Researcher: The target is EthD, an ethyl tert-butyl ether degradation protein from Microbacteriaceae: MNAGVPTGEVIIAFLNAVEGKEDEFNQWYTEQHLPEVVRLDGILAARRYALPAALRGHLPYSYATIYEIEGSAAEAMQRIHTAEYESHSDALDVSSMLMSPFEPFGVAVLPR

The starting binder is a nanobody, numbered sequentially rather than by an antibody scheme: EVQLVESGGGLVQAGGSLRLSCVASGIKLNAGPVAWYRQPPGNERDWVATILLGSTYYADSVKGRFTVSRDNAKNTLYLQMNSLEPEDTATYYCWDGLYFIWGQGTLVTVSS

A model of the two together, with the target as the first chain:
Amino acid sequence: MNAGVPTGEVIIAFLNAVEGKEDEFNQWYTEQHLPEVVRLDGILAARRYALPAALRGHLPYSYATIYEIEGSAAEAMQRIHTAEYESHSDALDVSSMLMSPFEPFGVAVLPR
Amino acid sequence: EVQLVESGGGLVQAGGSLRLSCVASGIKLNAGPVAWYRQPPGNERDWVATILLGSTYYADSVKGRFTVSRDNAKNTLYLQMNSLEPEDTATYYCWDGLYFIWGQGTLVTVSS
Repeated sequence: MNAGVPTGEVIIAFLNAVEGKEDEFNQWYTEQHLPEVVRLDGILAARRYALPAALRGHLPYSYATIYEIEGSAAEAMQRIHTAEYESHSDALDVSSMLMSPFEPFGVAVLPR
Repeated sequence: EVQLVESGGGLVQAGGSLRLSCVASGIKLNAGPVAWYRQPPGNERDWVATILLGSTYYADSVKGRFTVSRDNAKNTLYLQMNSLEPEDTATYYCWDGLYFIWGQGTLVTVSS
């Protein structure tokens, strides 16, 4: 049992909001976009992360999302990118966004 | 073999139009974000347009003049460039955000 440790493939995204639109971006992404994404086949969960305020401006990304995947993350990427979404936002900075599938590498390392 | 091959560049008068193509082999362009970038002579590579999550996004400098599109059956990304200005002179590159690969580029020269 690997409570709290993903055992399958994941998708990791690194994101910024368009300058001055962080509230709009965060509201849209959390309340509208991610609920649509997790209904797609093979998406088990999505969890958002934010850089602590003190680190913003020192690293190239302010936000991250980890998607837990059932089956192939590469196929899930296709479903995410070809789905028809009801909501949109101009507040996501698409020029700096990275999004990539990852496969498990080795076994989980747990505390004794 | 994974490749992105751009074509359609050339010399054009200001106010003119060009359509660029980027044909992918060895990968599918609908599995992640895809984009056009450009590198003006002696400058860094700048973002132009992206297809992400079923939507299109544009740099402010090209909005209303350029249109990005994708034909999944032909595995081809397009950039329709209208109302070209001398400042659009650059080598244009196709980019795939799943595999993080670039094409070789196609030169666009806009004369006064």

Where is the site?

Modeller: It spans the target's helical His33, Met77, Gln78, His81 and Val94, loop residues including His88 and Met97, and the strand from Leu98 to Pro101. Every structure here, and every gain, loss or lack of change, is calculated rather than measured.

Researcher: What does Ala31→Ser do in the binder's CDR1?

Modeller: Alanine's contacts are unknown, since the starting design has no reliable placement. The predicted effect is positive, making this mutant the parent sequence. Ser31 lightly brushes the target's Ala74, Met77, Gln78 and His81. A small polar group may suit that partly polar surface, though such faint contacts explain little.

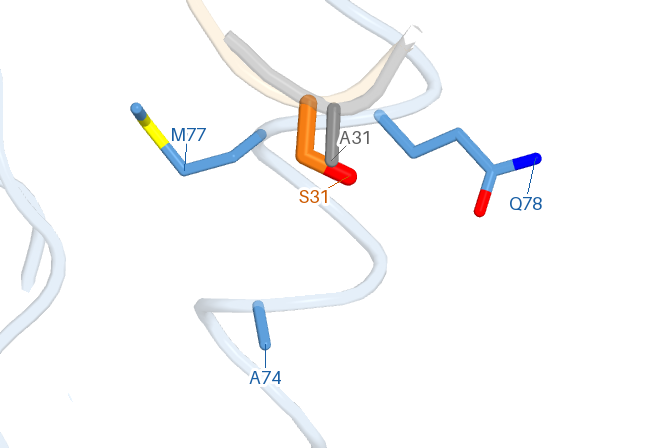
Ala31→Ser near target Ala74, Met77 and Gln78, with the old side chain gray, the new one orange and target residues blue. Throughout, dashed lines are the polar contacts of just the one model drawn; a bond that most other predictions lack is treated as absent in the text.

Researcher: Tyr57 in CDR2 rests against the target's Val94. What about Tyr57→Phe?

Modeller: Predicted affinity is lower, so tyrosine stays. Phenylalanine still meets Val94, which suggests the hydroxyl contributes something, although the contacts don't reveal what.

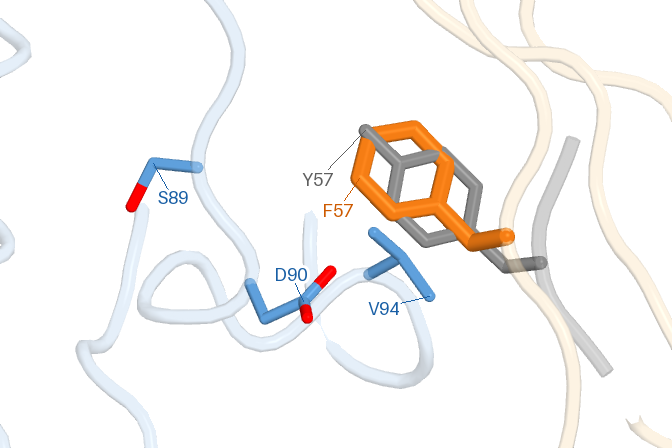
Tyr57→Phe with target Ser89, Asp90 and Val94.

Researcher: And Ser31→His, where serine skims the target's helix?

Modeller: That is strongly disfavored by the calculation. The binder has no dependable placement, perhaps because a rigid ring fits poorly so close to the helix.

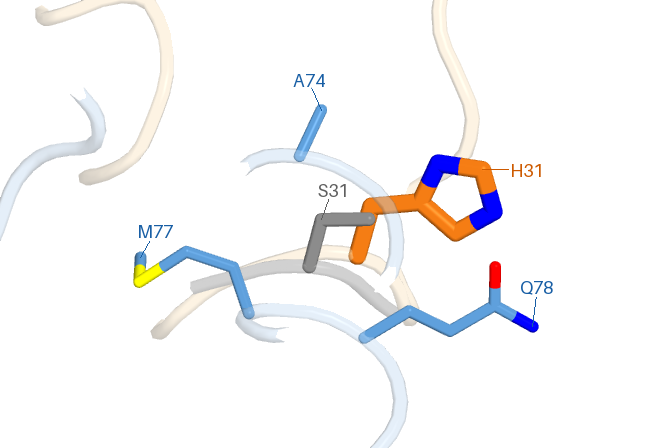
Ser31→His with target Ala74, Met77 and Gln78.

Researcher: Gly54 in CDR2 grazes the target's His81 and Ala83. How does Gly54→Thr fare?

Modeller: It is predicted to weaken binding greatly, and the docking becomes uncertain. Threonine branches at its beta carbon, right beside the backbone, which may crowd this close approach.

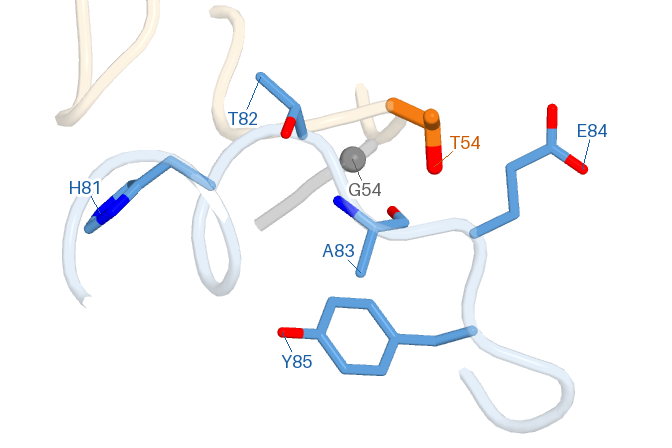
Gly54→Thr laid onto the parent's pose, with target His81 through Tyr85.

Researcher: The binder's Leu98, in CDR3, leans on the target's Pro101. What about Leu98→Val?

Modeller: The predicted effect is strongly negative, with no trustworthy complex. Valine is also hydrophobic, so its beta-branched shape is a plausible cause.

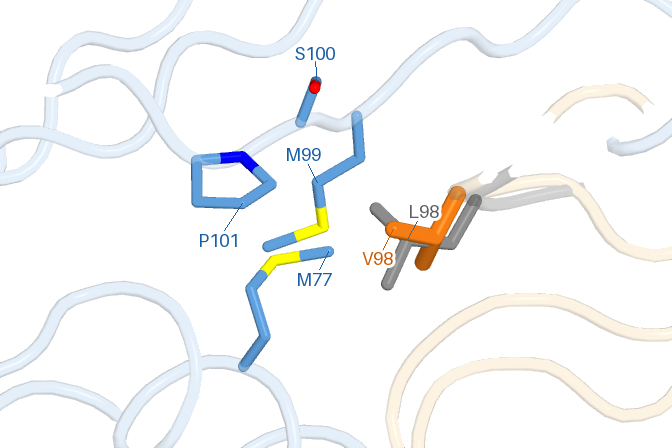
Leu98→Val with target Met77, Met99, Ser100 and Pro101.

Researcher: What does Gly32→Gln do in CDR1, where glycine just reaches the target's His81?

Modeller: Predicted affinity is far lower, and the binder's position is unresolved. There may be no room for glutamine, or the loop may need glycine's backbone freedom.

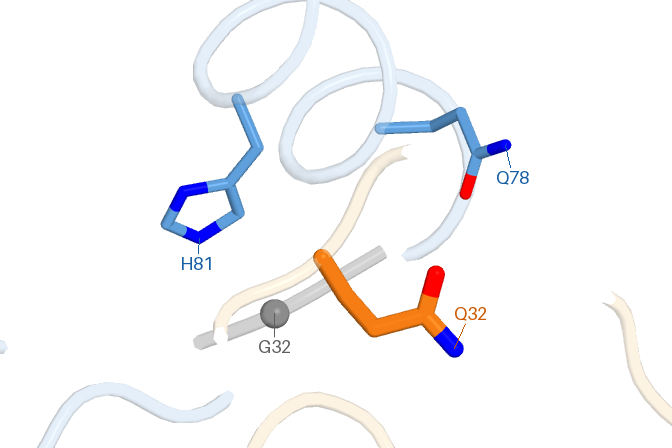
Gly32→Gln with target Gln78 and His81.

Researcher: Nearby, Asn30 nestles against the target's Gln78 and Thr82. How about Asn30→Gln?

Modeller: The replacement is predicted to be very damaging and leaves no convincing arrangement. The amide is retained but sits one carbon farther out, so reach probably matters here.

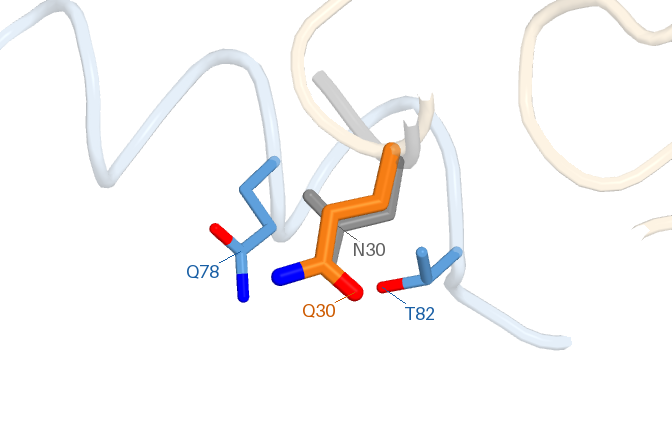
Asn30→Gln with target Gln78 and Thr82.

Researcher: And Gly32→Ser, at that light contact with the target's His81?

Modeller: The calculation strongly disfavors it, again without a reliable placement. With both a small and a long side chain faring badly, glycine itself seems to be needed.

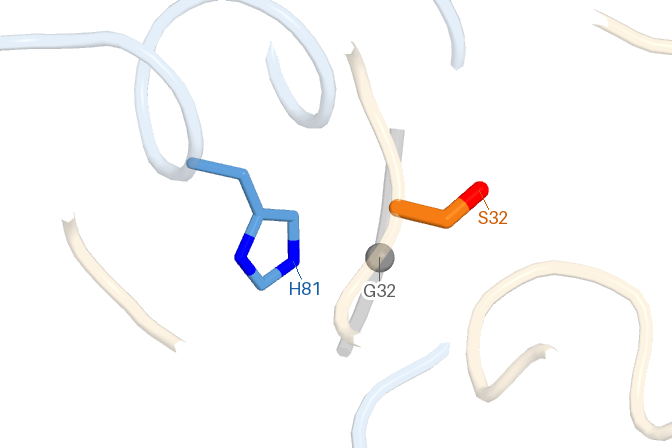
Gly32→Ser with target His81.

Researcher: What about Gly54→Ser, beside the target's His81 and Ala83?

Modeller: It is predicted to be tolerated, with no clear gain, so the parent keeps glycine. Serine hydrogen-bonds to the backbone of both residues. An unbranched side chain apparently fits where threonine doesn't, but the bonds may only repay the cost of lost water and flexibility.

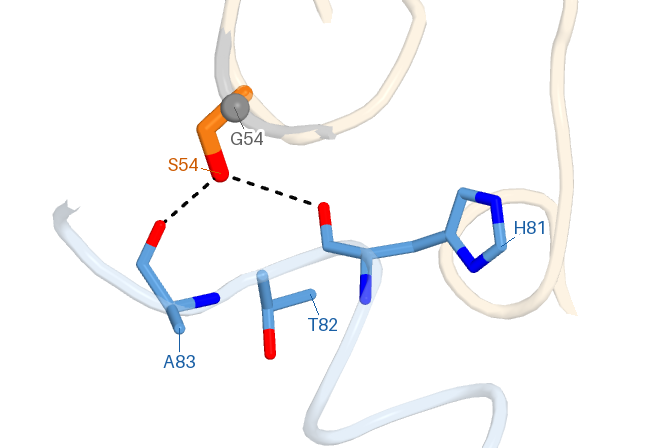
Gly54→Ser with target His81, Thr82 and Ala83.

Researcher: How does Tyr57→Ser change things at the target's Val94?

Modeller: Predicted affinity falls sharply, and no credible docking remains. A hydroxyl alone seems insufficient without the ring that covers the valine.

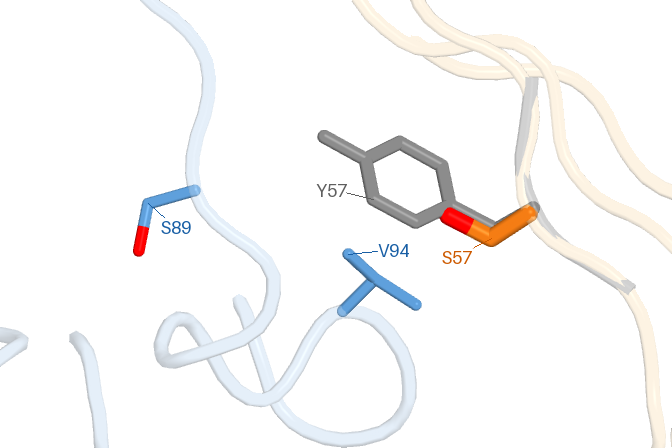
Tyr57→Ser laid onto the parent's pose, with target Ser89 and Val94.

Researcher: Ser55 in CDR2 hydrogen-bonds to the target's His88. What does Ser55→Tyr do?

Modeller: It is predicted to strengthen binding, and this mutant becomes the parent sequence. Tyrosine lies against the target's Tyr85, Ser87 and His88 and hydrogen-bonds to the Ser87 backbone. The broader contact with this loop probably outweighs a loss elsewhere, as the binder's framework Trp47 stops packing against Val94.

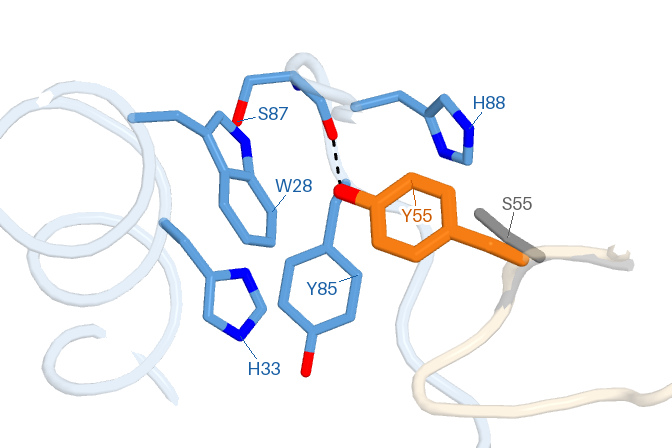
Ser55→Tyr with target Trp28, His33, Tyr85, Ser87 and His88.

Researcher: The binder's Leu98 now only brushes the target's Met77, Met99, Ser100 and Pro101. What about Leu98→Ile?

Modeller: The predicted effect is heavily negative, and the placement is uncertain. Isoleucine matches leucine's size but shares valine's beta branch, which again points to shape.

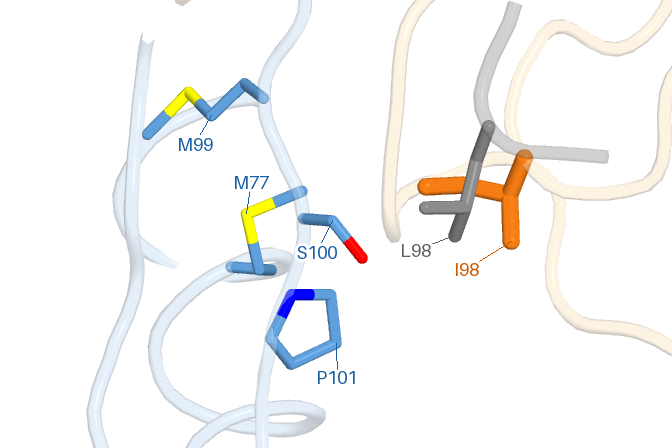
Leu98→Ile with target Met77, Met99, Ser100 and Pro101.

Researcher: Leu52 in CDR2 presses on the target's Val94 and Met97. And Leu52→Ala?

Modeller: Predicted affinity is much higher, giving a new parent sequence. Alanine makes only slight contact with His81, Val94 and Met97, but the binder's Pro33 now packs against Met97, and its Trp47 against Val94 and Ser95. Leucine may have been propping those surfaces apart. The gain comes despite the binder's Tyr55 losing its Tyr85 contact and Ser87 hydrogen bond, and its Arg70 losing a bond to the His81 backbone.

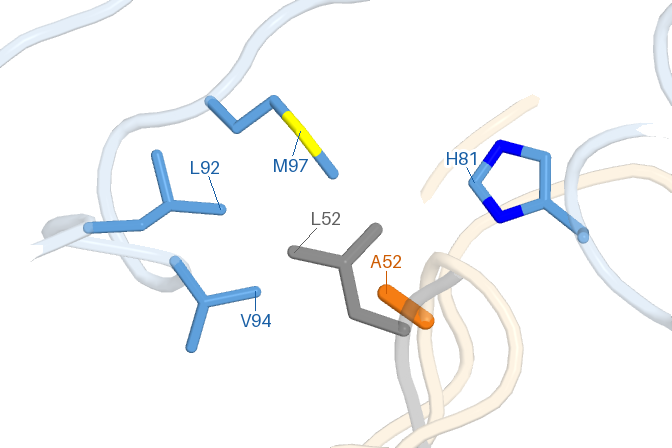
Leu52→Ala with target His81, Leu92, Val94 and Met97.

Researcher: Tyr57 still covers the target's Val94. How does Tyr57→Asp fare?

Modeller: It is predicted to weaken binding severely. Aspartate merely grazes the target's Asp90, and the binder's Trp47 also comes off Val94, though its Arg70 regains the His81 backbone bond. Lost hydrophobic cover is the likely cause, perhaps worsened by two neighboring negative charges.

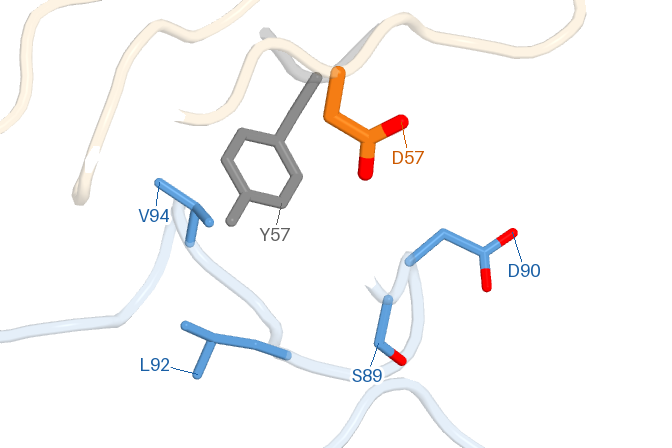
Tyr57→Asp with target Ser89, Asp90, Leu92 and Val94.

Researcher: Leu53 in CDR2 sits against the target's His33, His81 and Met97, and its backbone hydrogen-bonds to His81. What about Leu53→Thr?

Modeller: That is strongly disfavored by the calculation, with no settled complex. Shorter, more polar threonine probably cannot fill the space between the histidine rings and the methionine.

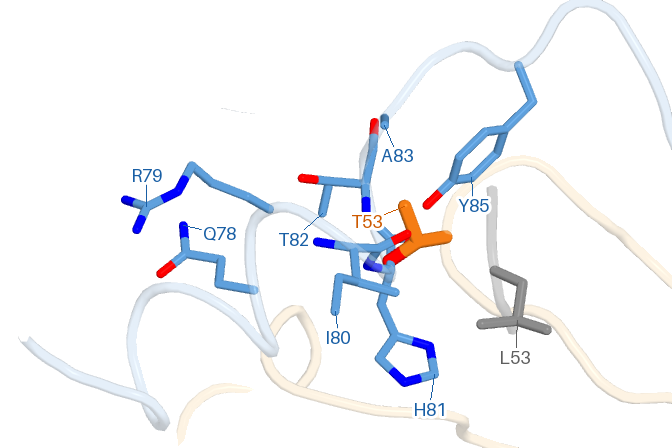
Leu53→Thr laid onto the parent's pose, with target Gln78 through Ala83 and Tyr85.

Researcher: Ser31 now lightly meets the target's Met77, Gln78 and His81. What does Ser31→Met do?

Modeller: The predicted effect is neutral, so serine stays. Methionine lies along the target's Ala74 and Gln78. Its flexible chain can presumably adapt where histidine's ring cannot, so size alone isn't the obstacle.

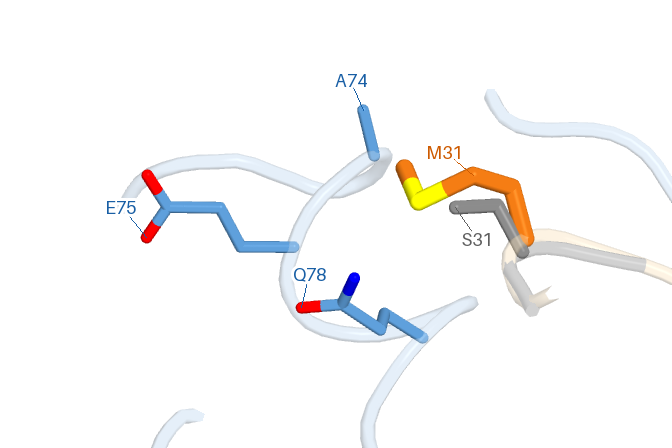
Ser31→Met with target Ala74, Glu75 and Gln78.

Researcher: And Leu98→Asn, where the binder's leucine skims the target's Met77 and Met99 to Pro101?

Modeller: Predicted affinity is about the same, and the parent keeps leucine. Asparagine just reaches Met77 and Pro101, while the binder's Pro33 gains packing against His81. Like leucine, asparagine branches at the gamma carbon, suggesting that shape matters more here than hydrophobicity.

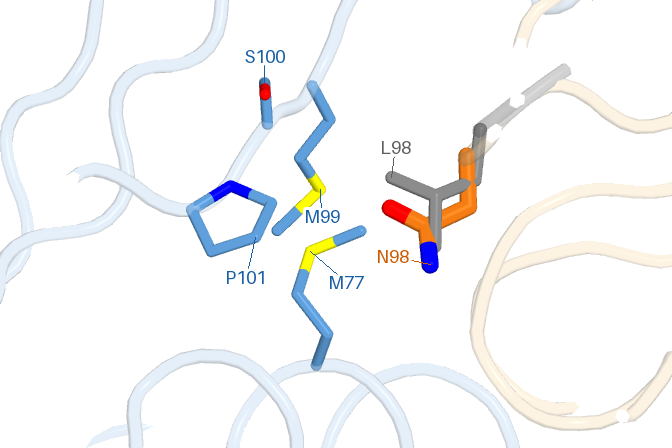
Leu98→Asn with target Met77, Met99, Ser100 and Pro101.

Researcher: Which design comes out best overall?

Modeller: The one combining Ala31→Ser, Ser55→Tyr and Leu52→Ala has a confidently modelled interface and far higher predicted affinity than the start. Its sequence is: EVQLVESGGGLVQAGGSLRLSCVASGIKLNSGPVAWYRQPPGNERDWVATIALGYTYYADSVKGRFTVSRDNAKNTLYLQMNSLEPEDTATYYCWDGLYFIWGQGTLVTVSS

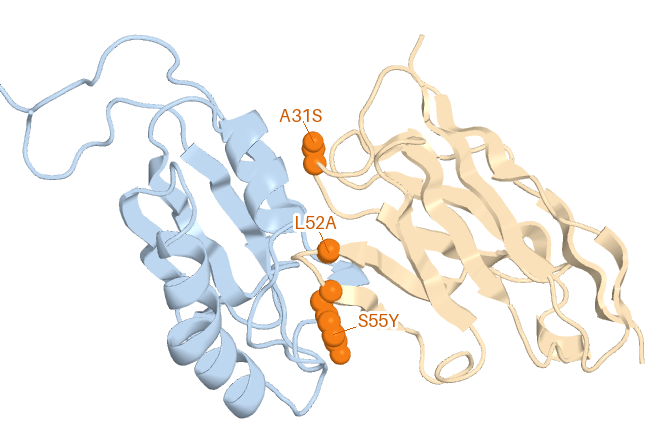
The final complex, with the target pale blue, the binder pale orange and side chains differing from the start as orange spheres.

Researcher: So what does this target want from a binder?

Modeller: The predictions favor hydrophobic cover over the target's Val94 and Met97, with a close approach to its His81. The binder's Trp47, Thr50 and Tyr57 meet Val94, Pro33 meets Met97, and a small Ala52 appears to let these surfaces close up. Leu53 fits against His33, His81 and Met97, and both its backbone and Gly54's hydrogen-bond to His81. Around that core, Asn30 contacts Gln78 and Thr82, Tyr55 contacts His88, and Phe100 contacts the target's Leu98. Pro33, Trp47, Thr50 and Phe100 are never varied, so their preferences are unknown.

Elsewhere in the binder, the calculation favors glycine at 32 and accepts serine or methionine at 31, glycine or serine at 54, and leucine or asparagine at 98. It disfavors beta-branched residues at 53, 54 and 98, a longer amide at 30, histidine at 31, leucine's bulk at 52, and losing either the ring or the hydroxyl of Tyr57.